# Nanobody mutations against a FAS1 domain-containing protein

The target is a FAS1 domain-containing protein: MKNKTIIENAKAAGEFNTLLKMLGKAGLTRKLNSKWPFTVFAPSDKAFAEVPPSELEKWMNNKERLEKILTYHVLQGLAMSADVKKMETVKTLHGRRLDINVTSKGIRVNGAKVLKPDIECSNGVIHIIDSVLTP

The starting nanobody, numbered sequentially along its chain, is: QVQLQESGGGLVQAGGSLRLSCAASGITISRANLAWYRQTPGKQRERIAIIIVTGITHYVDSVKGRFTISRDDAKNTMYLQMNSLIPEDTAVYYCNLQVWLGGDLVEFWGRGTQVTVSS

A model of the two together, with the target as the first chain:
Amino acid sequence: MKNKTIIENAKAAGEFNTLLKMLGKAGLTRKLNSKWPFTVFAPSDKAFAEVPPSELEKWMNNKERLEKILTYHVLQGLAMSADVKKMETVKTLHGRRLDINVTSKGIRVNGAKVLKPDIECSNGVIHIIDSVLTP
Amino acid sequence: QVQLQESGGGLVQAGGSLRLSCAASGITISRANLAWYRQTPGKQRERIAIIIVTGITHYVDSVKGRFTISRDDAKNTMYLQMNSLIPEDTAVYYCNLQVWLGGDLVEFWGRGTQVTVSS
């Protein structure tokens, strides 16, 4: 999927409908289609299903909160899993840092498990995670 | 100390070609995103080409099809092949390197090399 942007790959996968809707609502879709590379820790629709519906509704109705949650999933720059494994924390686009924990079983980001790392896109990389990150 | 050294600039007639080089020392480029920027006096420095760590390239429309960015990780050097040059390409060209140091993305710049395209 190297010739498709992060947004295009997420659309093509068909499992990031909630994330894509949130990105659109927050006005971040254009930014994530830019040519400068990003890293996205992307919760699937299954990961969003673990969020209580009332909380998700609150996020969708508060653009500032929504933007803060979404930018907490984004790094400004390309970080492959090999790079992430060397970090103790990482600065997000939000500005607050994520804690990185690495074991023989893989990478966890603030406790969320990276299910599938290193999905290469034309403008960065997607790491699929099993739960939503909140700052 | 991380240093980036550009070379290959100079004076060339319109329609000609130049190849810019950027040699890195103090850091390996294999894990870095690499870019070329250019700047004319009185204007903002413009990113014109990038090659990300995966080998994917992007160009601004004004240079697409004429310029090619490449990397040679074994020589720790990146290149910009500039073909079909026009006077509007006259600028100082800078190489740029971004790399993760721990959890922080750090940026390094070369000092620049002048390219002058005569009509």

All structures and binding effects here are predicted by computation, not measured in a laboratory.

Step 1. The starting nanobody is the baseline for p.Ile56Val + p.Gly102Tyr. Ile56 in CDR2 rests against target Lys2 and Ser122, while Gly102 in CDR3 grazes target Met87. Predicted affinity stays about the same, and the baseline stands. Val56 keeps only the Ser122 contact, and the Tyr102 backbone hydrogen-bonds to target Arg97. Both positions may be tolerant, or the effects may cancel.

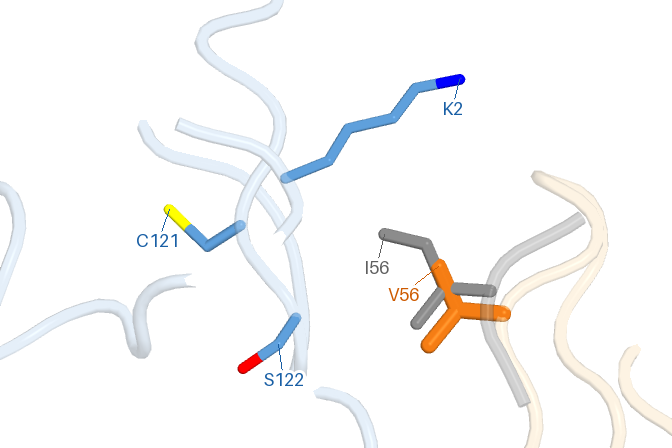
p.Ile56Val beside target Lys2, Cys121 and Ser122, with the old side chain gray, the new one orange and target residues blue. Dashes in these pictures mark polar contacts in a single prediction; the text counts only contacts that most of the models share.

Step 2. p.His58Ile + p.Leu105Phe changes CDR2 and CDR3. His58 contacts target Lys35 and Ser122, hydrogen-bonding to the latter's backbone; Leu105 brushes target Gln76 and Gly77. With these mutations, the target is expected to find the nanobody a far looser partner. The variant cannot be placed reliably. Isoleucine's side chain cannot hydrogen-bond, a plausible cause, though phenylalanine's bulk may contribute.

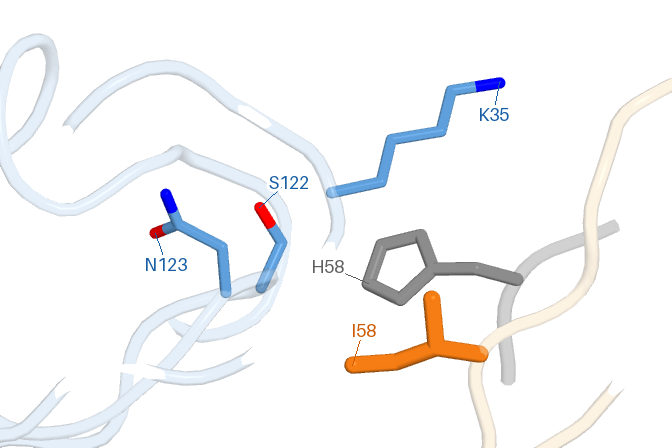
p.His58Ile beside target Lys35, Ser122 and Asn123.

Step 3. p.Asn33Val + p.Val53Leu alters CDR1 Asn33, in faint contact with target Pro37 and Leu78, and CDR2 Val53, which lies against that leucine. In silico, affinity improves, and the variant becomes the baseline. Both new residues meet Leu78, while binder Ile52 leaves Pro37. More nonpolar cover for this loop leucine probably helps, but neither mutation is tested alone.

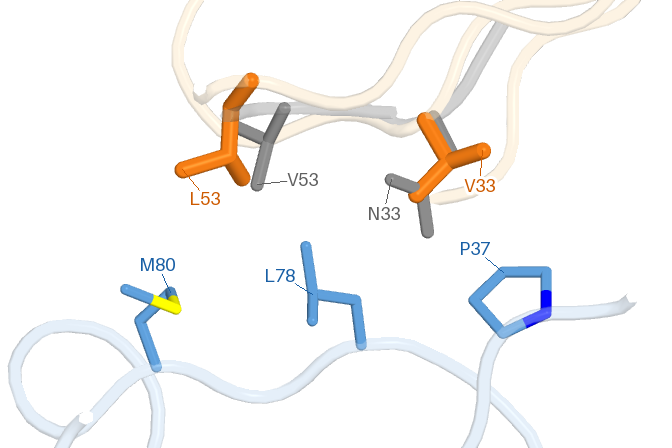
p.Asn33Val + p.Val53Leu beside target Pro37, Leu78 and Met80.

Step 4. p.Thr54His + p.Leu105Thr replaces CDR2 Thr54, which sits against target Glu120, and Leu105, at the fringe of target Gln76 and Gly77. Scoring suggests much poorer binding. His54 contacts target Lys2 and hydrogen-bonds to Glu120, Thr105 bonds to the Gln76 backbone, and binder Asp104 gains a salt bridge with target Lys91. However, binder His58 and Trp100 lose their hydrogen bonds to the target backbone at Ser122 and Leu78, which may outweigh the gains.

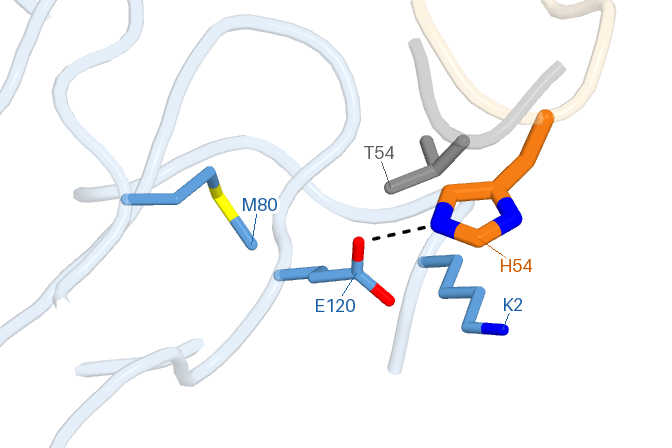
p.Thr54His beside target Lys2, Met80 and Glu120.

Step 5. p.Arg31Lys + p.Leu53Val changes CDR1 Arg31, salt-bridged to Asp83 in a target helix, and Leu53, which leans on target Leu78. Of the two designs, the baseline is the better predicted binder. Lys31 lacks the bridge and lies near the like-charged target Lys86, while Val53 only skims target Leu78 and Met80. Charge repulsion and thinner nonpolar contact could both contribute.

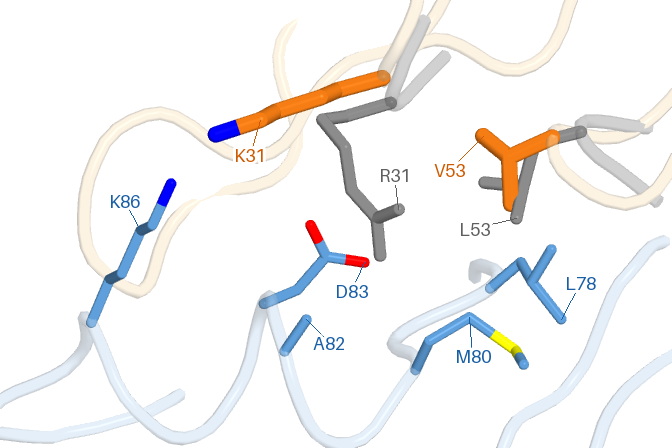
p.Arg31Lys + p.Leu53Val beside target Leu78, Met80, Asp83 and Lys86.

Step 6. p.Ile29Val + p.Gln98Asp involves CDR1 Ile29, which has no consistent target contact, and CDR3 Gln98, which lies against target Trp36. Predicted affinity goes down sharply. Neither new residue holds a contact with the target. A shorter, charged side chain may suit the tryptophan's surroundings poorly, or Val29 may alter the shape of CDR1.

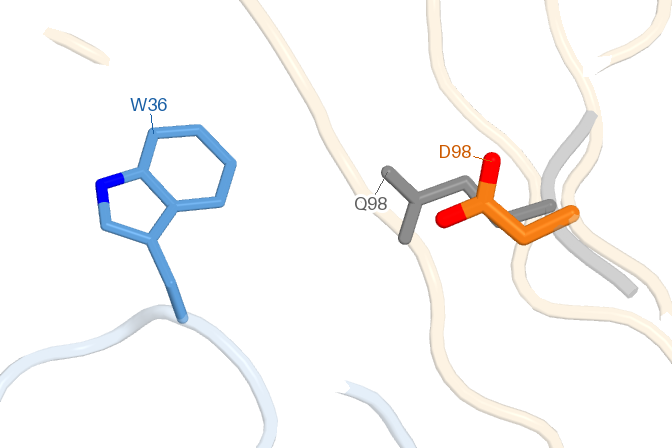
p.Gln98Asp beside target Trp36.

Step 7. p.Ile52Glu + p.Ile56Trp falls in CDR2, where Ile52 touches target Leu78 and Ile56 touches target Lys2 and Ser122. Engineering in this pair is predicted to give the target a looser partner. Glu52 still meets Leu78, Trp56 keeps only Ser122, and binder Arg47 and Ile50 gain contacts with target Trp36. Binder His58 loses target Lys35 and Ser122, hydrogen bond included, perhaps displaced by the added bulk or charge.

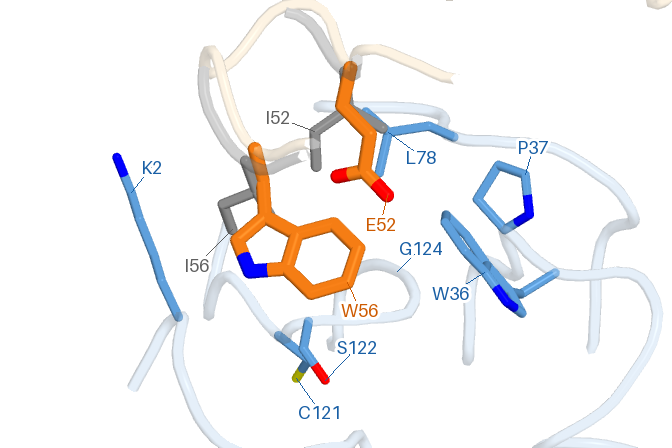
p.Ile52Glu + p.Ile56Trp beside target Lys2, Trp36, Leu78 and Ser122.

Step 8. p.Val33Asp + p.Ile56Val replaces Val33, against target Leu78, and Ile56, against target Lys2 and Ser122. Computed affinity improves over the baseline, and both mutations carry forward. Asp33 only grazes target Pro37 and Leu78, Val56 retains Ser122, and binder Ile52 regains Pro37. These contacts do not clearly explain the gain.

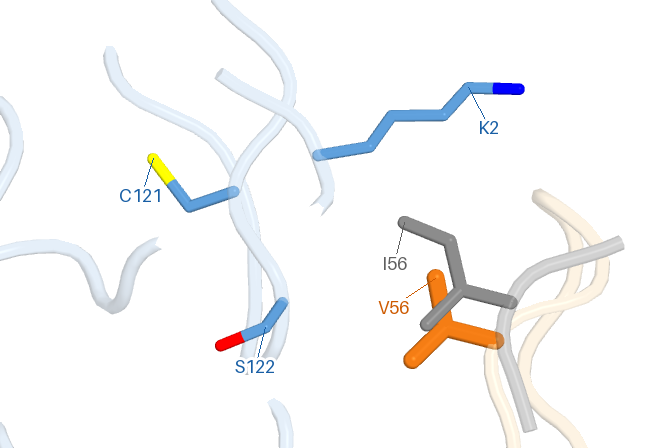
p.Ile56Val beside target Lys2, Cys121 and Ser122.

Step 9. p.Arg31Tyr + p.Gly103Tyr changes Arg31, the salt-bridge partner of target Asp83, and CDR3 Gly103, whose backbone hydrogen-bonds to target Arg97 and the backbone of target Lys91. Scoring suggests far weaker binding, and no dependable bound arrangement emerges. Tyrosine cannot supply arginine's charge, and a side chain at 103 may keep CDR3 from approaching the target strand.

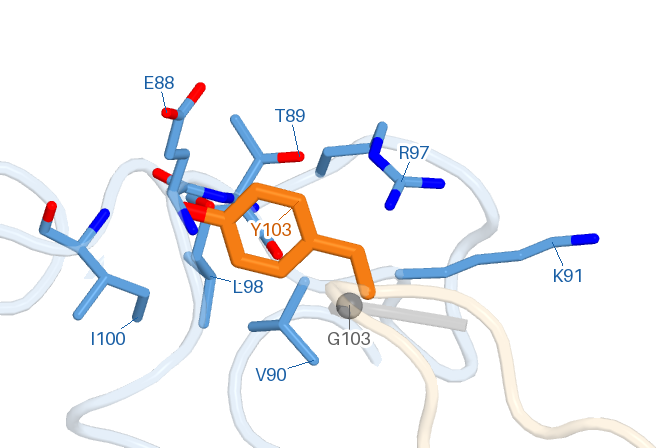
p.Gly103Tyr, laid onto the earlier design's pose, beside target Thr89, Val90, Lys91 and Arg97.

Step 10. p.Leu53Phe + p.Asp104Asn alters Leu53, against target Leu78, and CDR3 Asp104, salt-bridged to target Arg97. Between baseline and variant, the baseline is predicted to bind far better. The variant's position on the target is uncertain. Neutral asparagine cannot form the salt bridge, and phenylalanine may be too large for its site.

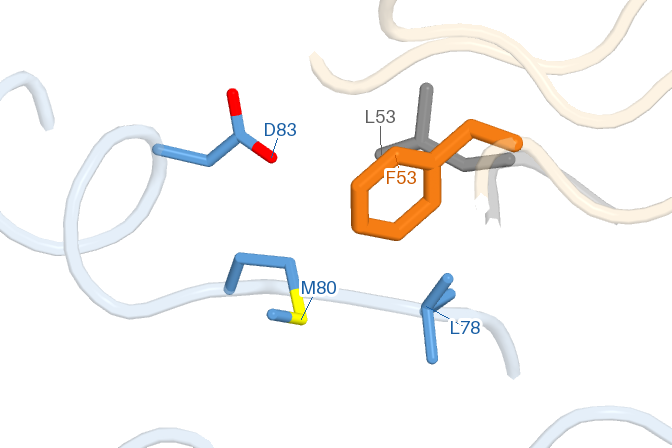
p.Leu53Phe beside target Leu78, Met80 and Asp83.

Step 11. p.Asp33Tyr + p.His58Ser replaces Asp33, lightly touching target Pro37 and Leu78, and His58, which meets target Lys35 and bonds to the backbone of target Ser122. Predicted affinity drops steeply. Tyr33 lies against target Trp36 and Pro37, but Ser58 keeps only Lys35, and binder Tyr59 loses its backbone hydrogen bond to that lysine. Serine is probably too short to stand in for histidine, though Tyr33 may share responsibility.

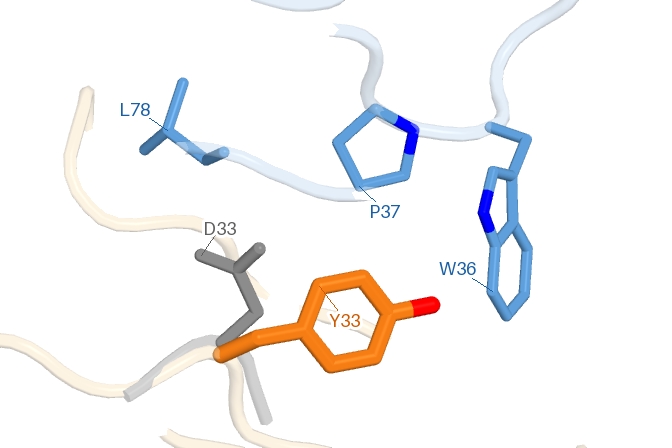
p.Asp33Tyr beside target Trp36, Pro37 and Leu78.

Step 12. p.Trp100Ile + p.Gly102Ser falls in CDR3. Trp100 nestles among target Leu75, Gly77, Leu78, Ala79, Met87 and Val90 and hydrogen-bonds to the Leu78 backbone; Gly102 brushes Met87. The target is expected to find this variant a much looser partner, and the complex cannot be modelled with confidence. Isoleucine has neither the broad ring nor the NH donor of tryptophan, so hydrophobicity alone seems insufficient here.

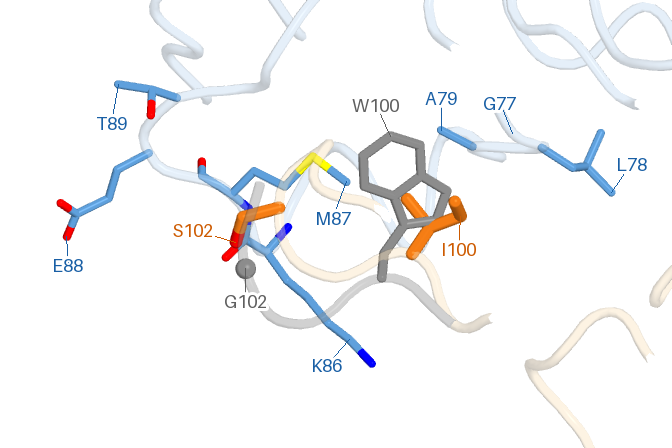
p.Trp100Ile + p.Gly102Ser, laid onto the earlier design's pose, beside target Gly77, Leu78, Ala79 and Met87.

Step 13. p.Ile52Asp + p.Leu53Phe changes neighbors that both touch target Leu78, with Ile52 also reaching target Pro37. In silico, affinity declines greatly relative to the baseline. Asp52 keeps only Leu78, while Phe53 meets Leu78 and target Met80. Binder Thr54 and Val56 lose target Glu120 and Ser122, respectively. Charge at a nonpolar patch, the larger ring, or both may shift CDR2.

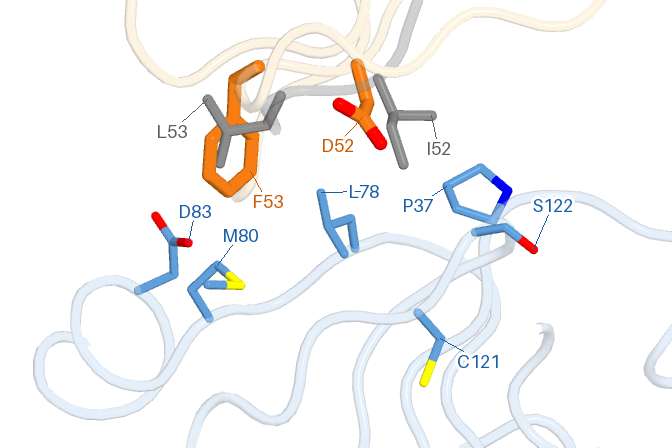
p.Ile52Asp + p.Leu53Phe beside target Pro37, Leu78, Met80 and Ser122.

Step 14. p.Ile52Leu + p.Gly102Arg replaces Ile52, against target Pro37 and Leu78, and Gly102, just within reach of target Met87. Scoring suggests essentially unchanged binding, so the baseline stays. Leu52 keeps Pro37, binder Asp33 settles against Leu78, and the Arg102 backbone bonds to target Arg97. Leucine preserves the nonpolar character, and the side chain at 102 again appears to matter little.

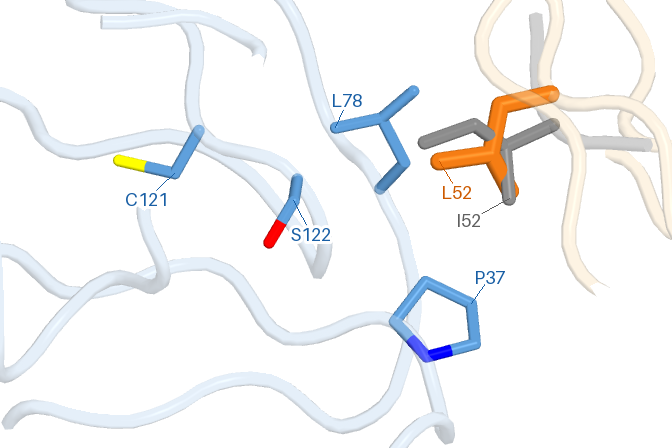
p.Ile52Leu beside target Pro37, Leu78, Cys121 and Ser122.

Step 15. p.Trp100Thr + p.Gly103Leu alters Trp100, in the largely nonpolar patch around target Leu78 and Met87, and Gly103, whose backbone bonds to target Lys91 and Arg97. Of the two designs, the better predicted binder is the baseline, by a wide margin. The variant finds no convincing placement. Threonine likely leaves the patch uncovered and leucine may crowd the target strand, but their effects cannot be separated.

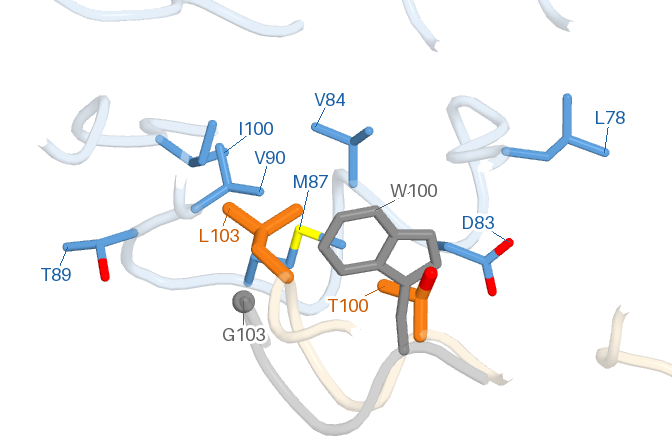
p.Trp100Thr + p.Gly103Leu, laid onto the earlier design's pose, beside target Leu78, Met87, Thr89 and Val90.

Step 16. p.Ile50Leu + p.Ile52Leu changes CDR2 residues resting on target Pro37, with Ile52 also touching target Leu78. Predicted affinity goes up, and the variant becomes the baseline. Leu50 only skims target Trp36 and Pro37, Leu52 keeps Pro37, and binder Asp33 closes onto Leu78. Comparison with step 14 points tentatively to Leu50 or the pairing. Moving the side-chain branch away from the backbone may ease the fit, though the contacts do not establish this.

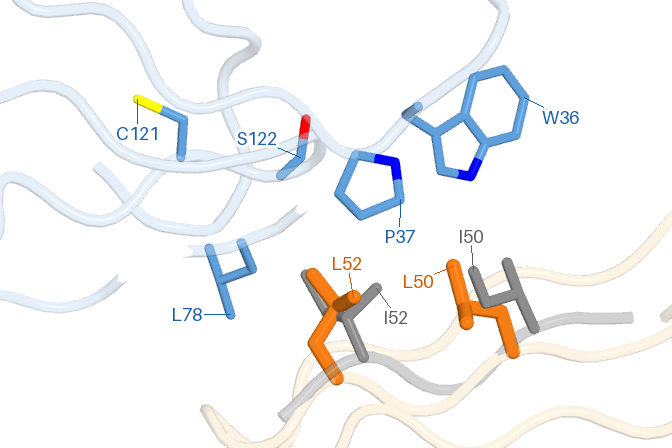
p.Ile50Leu + p.Ile52Leu beside target Trp36, Pro37 and Leu78.

Step 17. p.His58Tyr + p.Gly103Trp replaces His58, now against target Trp36 and still bonded to the backbone of target Ser122, and Gly103, bonded to target Lys91 and Arg97. Building in both is predicted to make the nanobody a far looser partner. No reliable binding geometry results. As with earlier replacements at these positions, the new side chains probably disturb closely spaced hydrogen bonds.

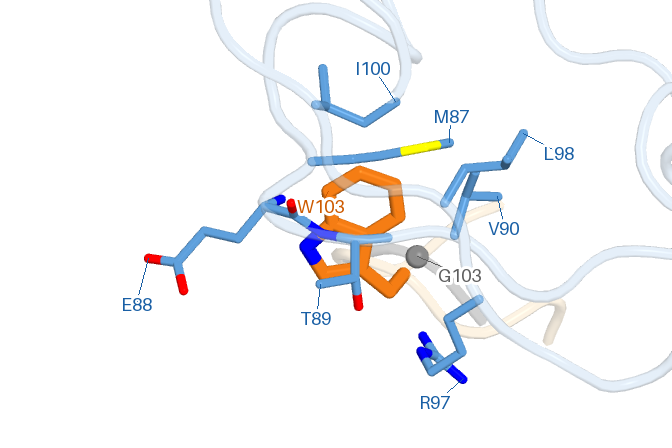
p.Gly103Trp, laid onto the earlier design's pose, beside target Met87, Thr89, Val90 and Arg97.

The best design comes from step 16 and carries p.Asn33Asp + p.Ile50Leu + p.Ile52Leu + p.Val53Leu + p.Ile56Val. It is predicted to bind far better than the starting nanobody, with a confidently modelled interface. Its sequence is: QVQLQESGGGLVQAGGSLRLSCAASGITISRADLAWYRQTPGKQRERIALILLTGVTHYVDSVKGRFTISRDDAKNTMYLQMNSLIPEDTAVYYCNLQVWLGGDLVEFWGRGTQVTVSS

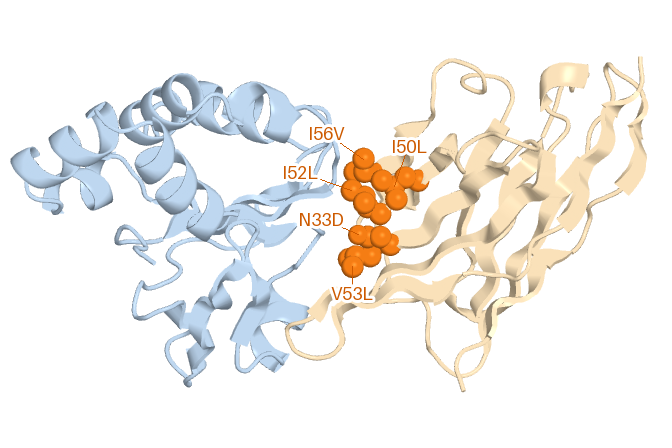
The final complex, with the target pale blue, the binder pale orange and side chains that differ from the start as orange spheres.

The predictions favor keeping the original anchors, although paired mutations leave individual contributions uncertain. In CDR3, Trp100 covers the patch around target Leu78 and Met87, Gly103 allows backbone pairing with target Lys91, and Asp104 offers a negative charge to target Arg97. Elsewhere in the binder, Arg31 bridges to target Asp83, and His58 hydrogen-bonds to the backbone of target Ser122.

Around these, the predictions favor modestly sized side chains: leucines at binder positions 50, 52 and 53 and aspartate at 33 near target Pro37 and Leu78, Thr54 against target Met80 and Glu120, and Val56 against target Lys2 and Ser122. Binder position 102 appears permissive. They disfavor variants with acids at 52 or 98, aromatic rings at 33, 53, 54 or 56, a smaller residue at 100 or a bulky one at 103, and new contacts gained at the expense of existing hydrogen bonds to the target backbone.